# An antibody Fv against the KH domain of ANKHD1

An arginine set in a glycine-rich loop marks one edge of the site considered here, on the KH domain of human ankyrin repeat and KH domain-containing protein 1 (ANKHD1). The rest of the site is mostly helical. All structures and effects described here are computed from predicted complexes, and none is measured.

Target sequence: RRSKKLSVPASVVSRIMGRGGCNITAIQDVTGAHIDVDKQKDKNGERMITIRGGTESTRYAVQLI

Starting Fv: VH: DVQLQESGPGLVKPSQSLSLTCTVTGYSIAFLILDNWIRQFPGNELEWMGYISNSGRTYYNPSLKSRISITRDTSKNQFFLQLNPVTTEDTATYYCARMEFGEYITVYWGQGTLVTVSA VL: DIKMTQSPSLMSASPGEKVTMTCSASSSVRNVYWYQQKPRSSPKPWIYLTSNLASGVPARFSGSGSGTSYSLTISSMEAEDAATYYCQQLKGRSSTFGAGTKLEIK

In silico complex, binder last:
Amino acid sequence: RRSKKLSVPASVVSRIMGRGGCNITAIQDVTGAHIDVDKQKDKNGERMITIRGGTESTRYAVQLI
Amino acid sequence: DVQLQESGPGLVKPSQSLSLTCTVTGYSIAFLILDNWIRQFPGNELEWMGYISNSGRTYYNPSLKSRISITRDTSKNQFFLQLNPVTTEDTATYYCARMEFGEYITVYWGQGTLVTVSA
Amino acid sequence: DIKMTQSPSLMSASPGEKVTMTCSASSSVRNVYWYQQKPRSSPKPWIYLTSNLASGVPARFSGSGSGTSYSLTISSMEAEDAATYYCQQLKGRSSTFGAGTKLEIK
């Protein structure tokens, strides 16, 4: 339905992921969005986050990030 | 060290409005915070009523949606429940609870306050 | 709306017994949360995200499950474990609790 891509610093990824991925899992539960974090850094040393879901779920997830 | 305390009247008449305040003390650094109202009926059944997030979004239990409002005052670190109108079936212990999403997932509960709806 | 069914509603166990209680969802969920409640006390977070023990929870507790079927297990019952246990789902910006399993010590 809707997909949003964000490129963020590694420190932001760590905060979003949480211990053992517990934060990102909870964000997905709460928002209803699906969130994928690219394992590889891009050429600027940042990582891509892909957020997918309905319009409201995606907007909520982006706003939290 | 986050603490929650419910306050409000313990007795409400049917057809009137129930209003409760949750006062939060202590320091929160979590990036996602859900401030919930949860009630426990006689017989111990728990019902999630709704929450307000740290972004101000509210989500309610569909069974209560026509009667419930959850609001906040961030300057006082408080959030509020309004349930209108009430019936005797709304007699319950009302809890406020903060769910924090930081390094860990943590849930803080208030002590609960009994609200009796009686004529 | 997702209904959470806990089974059994009441159970007893002797010290040292293995205890397993279940929580079933009417449709698939990603995770469940477990709470312990003793009389005249607020519920306490016990297990989050299906299998992670909350702070201070003894290692004899574990959680597992996926989809519609979840469980809480105590490897060896102790008297202090007598309490009511609730499961909760948190999906799609909504939440429901199970009716609880009351666990008594024999």

Numbering is sequential along each chain and follows no antibody scheme. Each variant is made from, and compared with, the baseline, the best design so far.

## The target helices and the light-chain edge

The first variant combines heavy-chain F31Y, G102I and Y104D, and predicted affinity is unchanged. The ring at heavy-chain 31 moves from target N23 and I27 to R15 and I16, while heavy-chain 102 keeps its backbone hydrogen bond to N23. The new aspartate replaces the tyrosine's hydrogen bond to target R19 with a salt bridge, so contacts are largely exchanged.

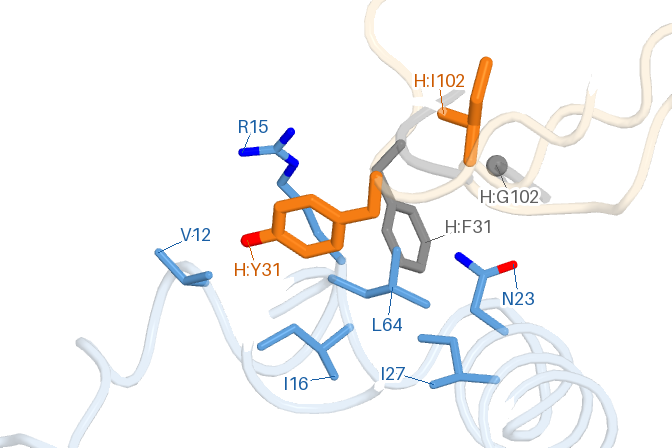
Heavy-chain F31Y and G102I near target R15, I16, N23 and I27, with old side chains gray, new ones orange and target residues blue. Dashes in these pictures mark polar contacts in a single prediction; the text follows the consensus of the predictions, so the two can differ.

Heavy-chain R57S with light-chain Y48H and L90S is predicted to be tolerated. The serine at heavy-chain 57 keeps a hydrogen bond to target Q63 but gives up the salt bridge to E56 and packing on Y60. Removing a positive charge near target R59 may compensate. Both light-chain positions are peripheral.

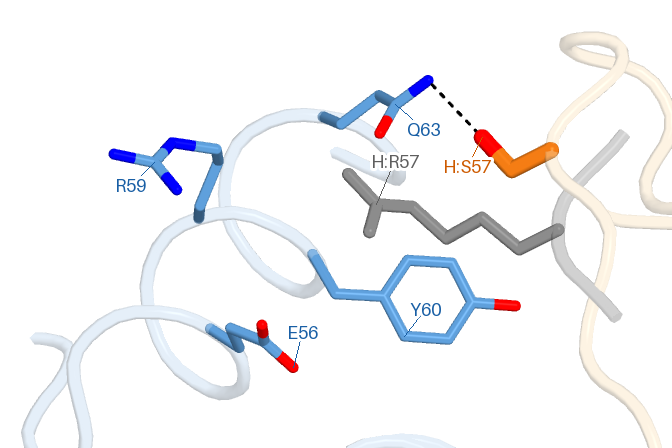
Heavy-chain R57S with target E56, R59, Y60 and Q63.

Light-chain K91R alone has no appreciable predicted effect. Both side chains are positive, and neither does more than graze target D29.

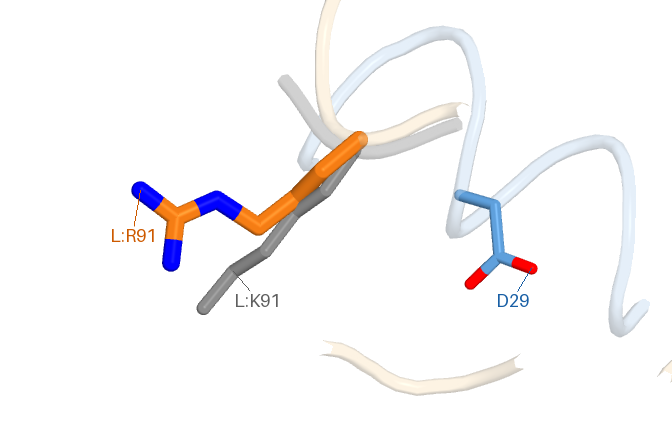
Light-chain K91R beside target D29.

The calculation is similarly indifferent to heavy-chain S55E with light-chain L90Y and G92A. The glutamate and tyrosine remain at the margin of the interface. The alanine preserves the glycine's hydrogen bond to target D29, which joins backbone to backbone and needs no particular side chain.

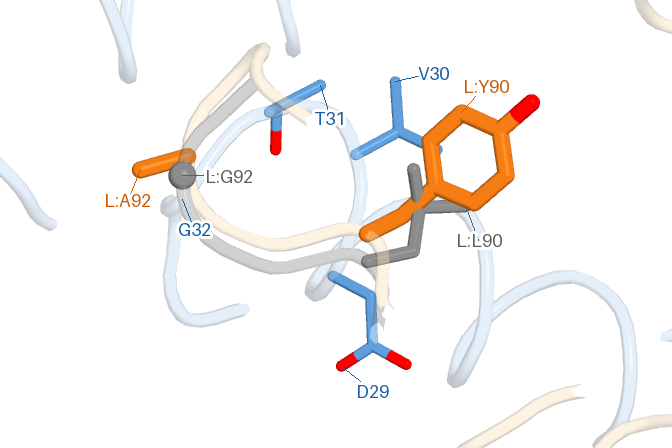
Light-chain G92A and L90Y with target D29, V30, T31 and G32.

Light-chain V29I leaves predicted affinity where it was. Neither residue makes persistent contact with the target.

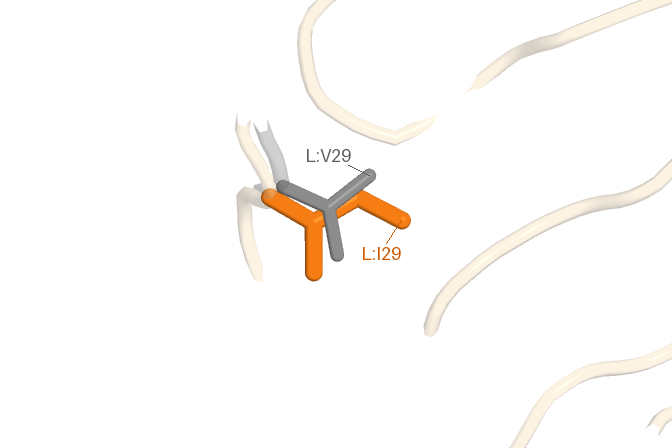
Light-chain V29I, with no target residue close enough to be drawn.

## The heavy-chain loops along N23 and Y60

For heavy-chain R57I and F101W with light-chain R30A, the predicted effect is neutral. The isoleucine lies against target Y60 and Q63 without the arginine's polar bonds, and the tryptophan extends from A26 to N23 and V30. The alanine loses the hydrogen bond to the target Q28 backbone and the packing on Q28 and D29. Gains and losses may cancel.

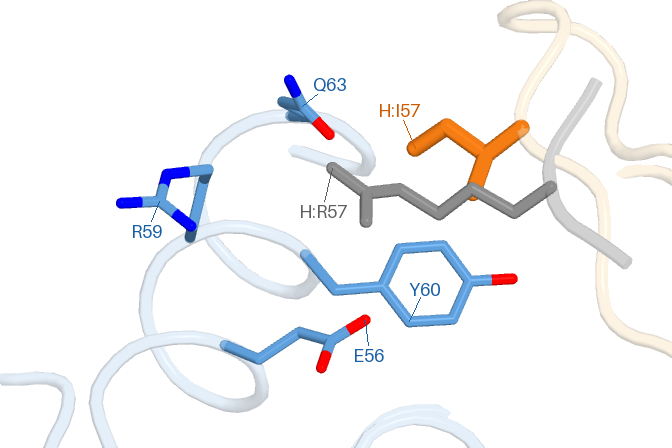
Heavy-chain R57I with target E56, R59, Y60 and Q63.

Heavy-chain F31W alone produces no clear change in predicted affinity. The phenylalanine rests on target N23 and I27, but the tryptophan variant cannot be placed reliably, so its contacts are unknown.

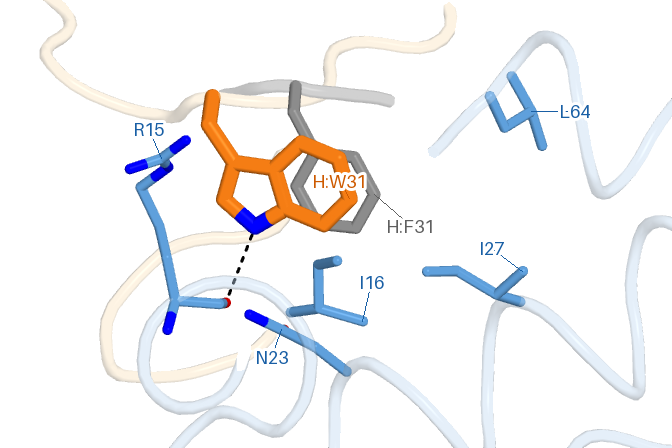
Heavy-chain F31W near target R15, I16, N23 and I27.

Together, heavy-chain F101L, G102D and E103Q are predicted to be tolerated. The leucine covers target N23 as well as A26, and the backbone bond from heavy-chain 102 to N23 persists. The neutral glutamine cannot form the salt bridge to target R19, which suggests that this pairing is dispensable here.

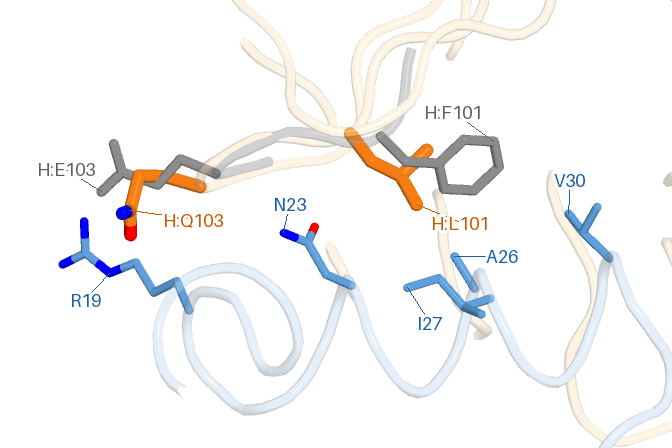
Heavy-chain F101L and E103Q with target R19, N23 and A26.

Heavy-chain S55Y and G102F with light-chain G92E are neither favored nor disfavored by the calculation. The tyrosine gains packing on target Q63 and L64 and a hydrogen bond to the L64 backbone. Both former glycines keep their backbone bonds, and the glutamate also reaches target G32. The contacts do not explain why these additions bring no benefit.

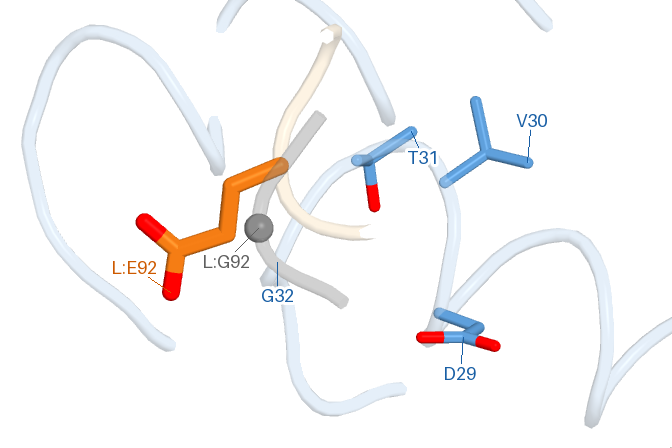
Light-chain G92E with target D29, V30, T31 and G32.

With heavy-chain S53T, R57S and G102S, predicted affinity is again level. The threonine picks up packing on target Y60 as heavy-chain 57 surrenders it, along with the salt bridge to E56. Heavy-chain Y59 also loses its hydrogen bond to E56, so these links to the target glutamate appear expendable.

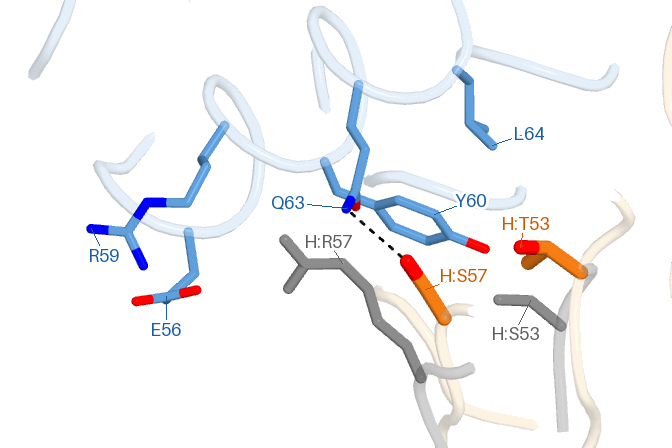
Heavy-chain R57S and S53T with target E56, Y60, Q63 and L64.

Heavy-chain Y59W, F101L and Y104A make little predicted difference. The tryptophan stays against target Y60 and hydrogen-bonds to it instead of E56, and the leucine again spans N23 and A26. The alanine forfeits the tyrosine's packing and hydrogen bond at target R19, with no net cost in this combination.

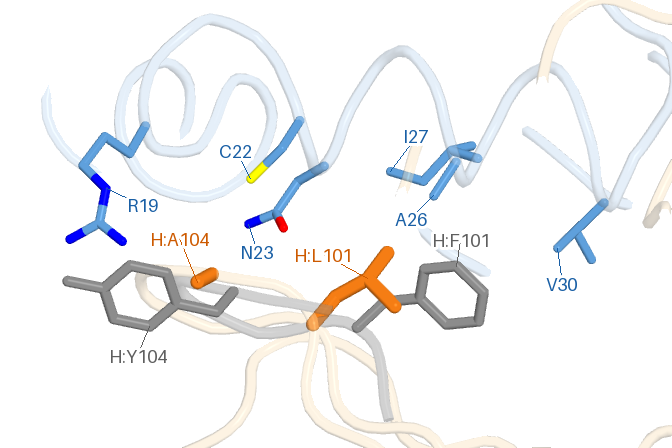
Heavy-chain F101L and Y104A with target R19, N23 and A26.

## The surface around I27 and V30

Heavy-chain L34D and Y59R with light-chain G92Q are predicted to weaken binding. No dependable pose emerges, so only the old contacts offer clues. A charge replaces the leucine that touches hydrophobic target V30, and another replaces the ring against Y60, and either could be costly. The glutamine is a less likely cause, since variants with alanine or glutamate there are tolerated.

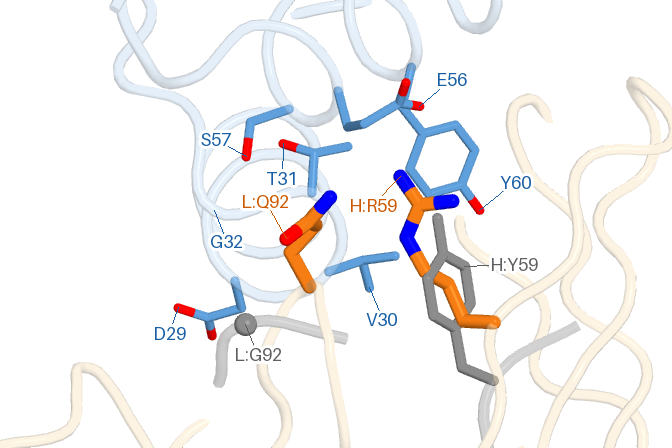
Light-chain G92Q and heavy-chain Y59R with target D29, V30, E56 and Y60.

With heavy-chain F31W and I105L and light-chain S95R, predicted affinity is much higher, and this variant becomes the baseline. The tryptophan lies across target R15, I16 and I27 and hydrogen-bonds to the R15 backbone, which phenylalanine's ring cannot do. The leucine settles on target C22 and A26, which the isoleucine only brushes. The arginine reaches target V30 and bonds to its backbone, where the serine makes no lasting contact.

Heavy-chain L32 and Y51 also gain packing on target I27 and V30, respectively, while heavy-chain R57 loses its salt bridge to E56, packing on Y60 and hydrogen bond to Q63. Since F31W alone is neutral, the gain presumably requires one or both of its companions.

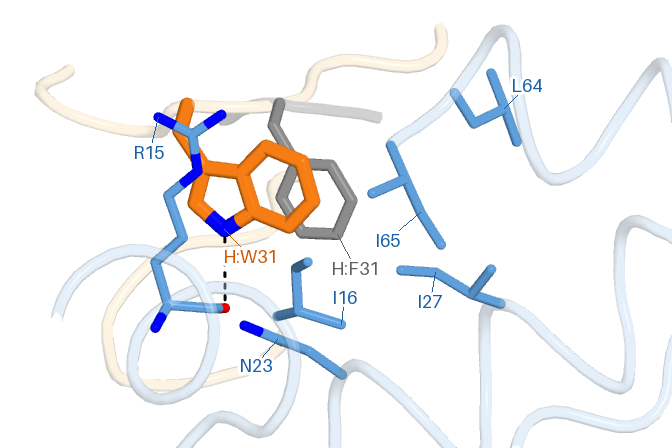
Heavy-chain F31W with target R15, I16, N23 and I27.

Heavy-chain Y51F and F101W with light-chain L90S are predicted to be severely damaging, and the baseline stands. The phenylalanine lacks the hydroxyl that bonds to target Y60 and also loses packing on V30 and Y60. The new tryptophan contacts only target A26, whereas F101 also covers N23 and I27, and the serine withdraws from D29. The pose shifts, taking heavy-chain W31 off target R15 and I16. F101W and L90S each appear in tolerated variants earlier, so either Y51F is responsible or the new arrangement is less forgiving.

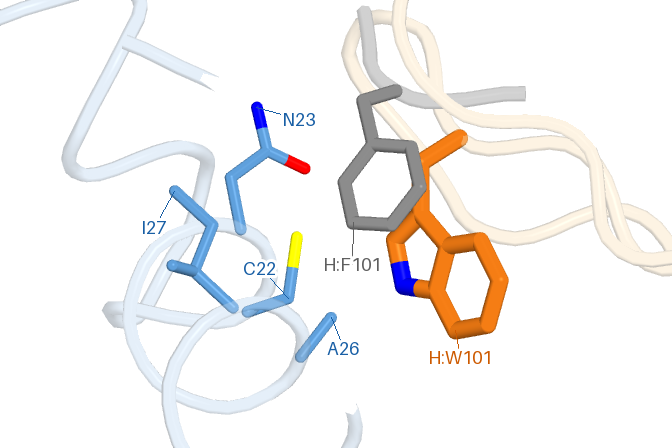
Heavy-chain F101W with target C22, N23, A26 and I27.

## The Y60 helix and the D29 edge

Heavy-chain R57I alone is predicted to strengthen binding and is carried forward. By this stage the arginine merely leans on target Q63, whereas the isoleucine packs against both Y60 and Q63, although heavy-chain Y51 loses contact with Y60. A compact hydrophobic group plausibly suits this spot better than a charge without a partner. The earlier, neutral variant containing R57I has other substitutions and gives up an intact salt bridge.

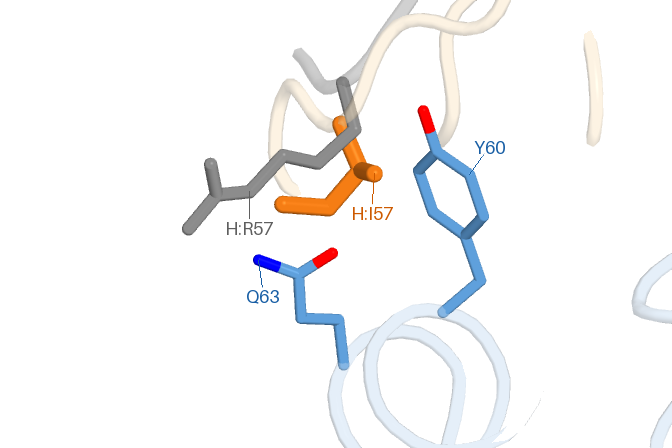
Heavy-chain R57I with target Y60 and Q63.

Heavy-chain I33V and S53V with light-chain K91R are favored by the calculation, and all three enter the baseline. The valine at heavy-chain 53 packs against target L64, which the polar serine scarcely reaches. Heavy-chain Y59 gains a hydrogen bond to target Q63, while heavy-chain I57 slips off Y60 and light-chain L90 off D29. S53V is the likeliest contributor, though it is not isolated: heavy-chain 33 has no stable target contact, and K91R, neutral alone earlier, remains marginal.

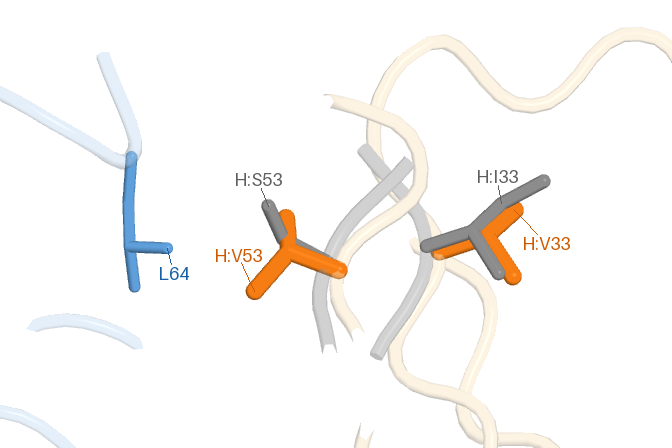
Heavy-chain S53V and I33V with target L64.

For heavy-chain W31Q with light-chain N31R and Y33H, the predicted effect is strongly negative. The pose is too uncertain to assign new contacts. Glutamine lacks the broad ring that covers target R15, I16 and I27, and the hydrogen bond from light-chain Y33 to target D29 is also at risk. The arginine adds bulk near target T25 and D29. Any of these could contribute.

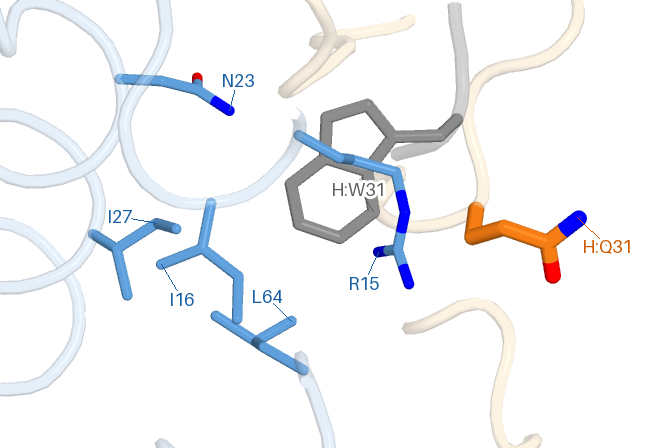
Heavy-chain W31Q near target R15, I16, N23 and I27.

Heavy-chain Y59H with light-chain V29I and N31A leaves predicted affinity essentially unchanged and is not retained. The histidine keeps a ring against target Y60 but loses the hydrogen bond to Q63. The two light-chain substitutions only skim target D29. Light-chain Y33 loses its bond to D29, while light-chain R30 gains one through its backbone and gives up its bond to target A33.

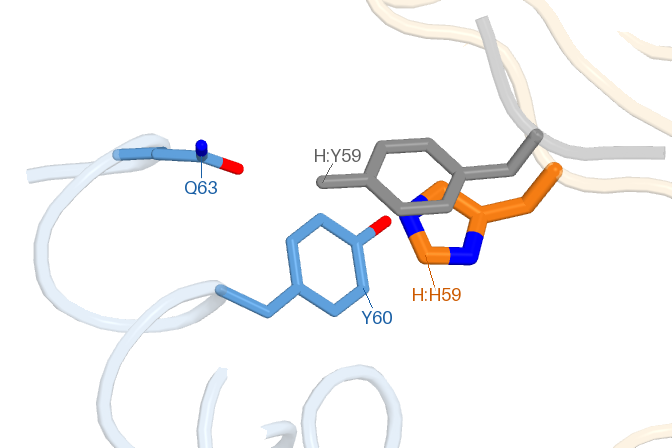
Heavy-chain Y59H with target Y60 and Q63.

## The site as a whole

The best design carries heavy-chain F31W, I33V, S53V, R57I and I105L, and light-chain K91R and S95R. Its predicted affinity is much higher than that of the starting Fv, and its modelled interface is moderately confident.

Final Fv: VH: DVQLQESGPGLVKPSQSLSLTCTVTGYSIAWLVLDNWIRQFPGNELEWMGYIVNSGITYYNPSLKSRISITRDTSKNQFFLQLNPVTTEDTATYYCARMEFGEYLTVYWGQGTLVTVSA VL: DIKMTQSPSLMSASPGEKVTMTCSASSSVRNVYWYQQKPRSSPKPWIYLTSNLASGVPARFSGSGSGTSYSLTISSMEAEDAATYYCQQLRGRSRTFGAGTKLEIK

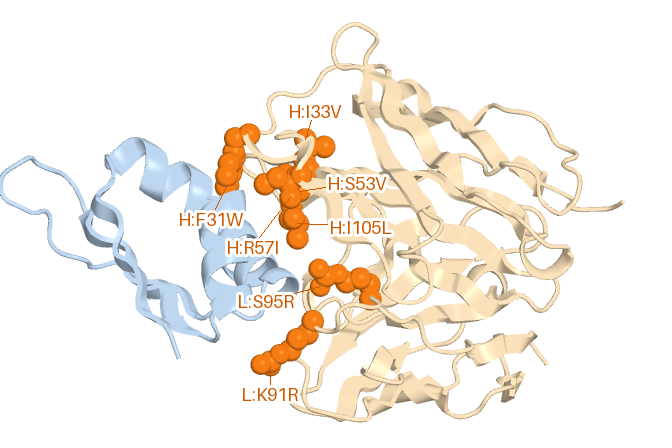
The final complex, with the target pale blue, the binder pale orange and side chains that differ from the start as orange spheres.

The predictions favor close hydrophobic coverage of the target helices, secured by hydrogen bonds to the target backbone. The preferred combination has tryptophan at heavy-chain 31 over R15, I16 and I27, leucine at heavy-chain 105 on C22 and A26, and arginine at light-chain 95 reaching the V30 backbone. Heavy-chain F101 covers N23, A26 and I27 between them. Along target Y60, Q63 and L64, the calculation favors isoleucine at heavy-chain 57 and probably valine at 53, with a tyrosine at 51 and a ring at 59.

Side-chain identity appears to matter less at heavy-chain 102 and light-chain 92, which bond through their backbones, and individual charge pairings with target R19 and E56 seem optional. On evidence from combined substitutions only, the changes to avoid are charges at heavy-chain 34 and 59, a smaller polar residue in place of heavy-chain W31, and loss of the hydroxyl of heavy-chain Y51.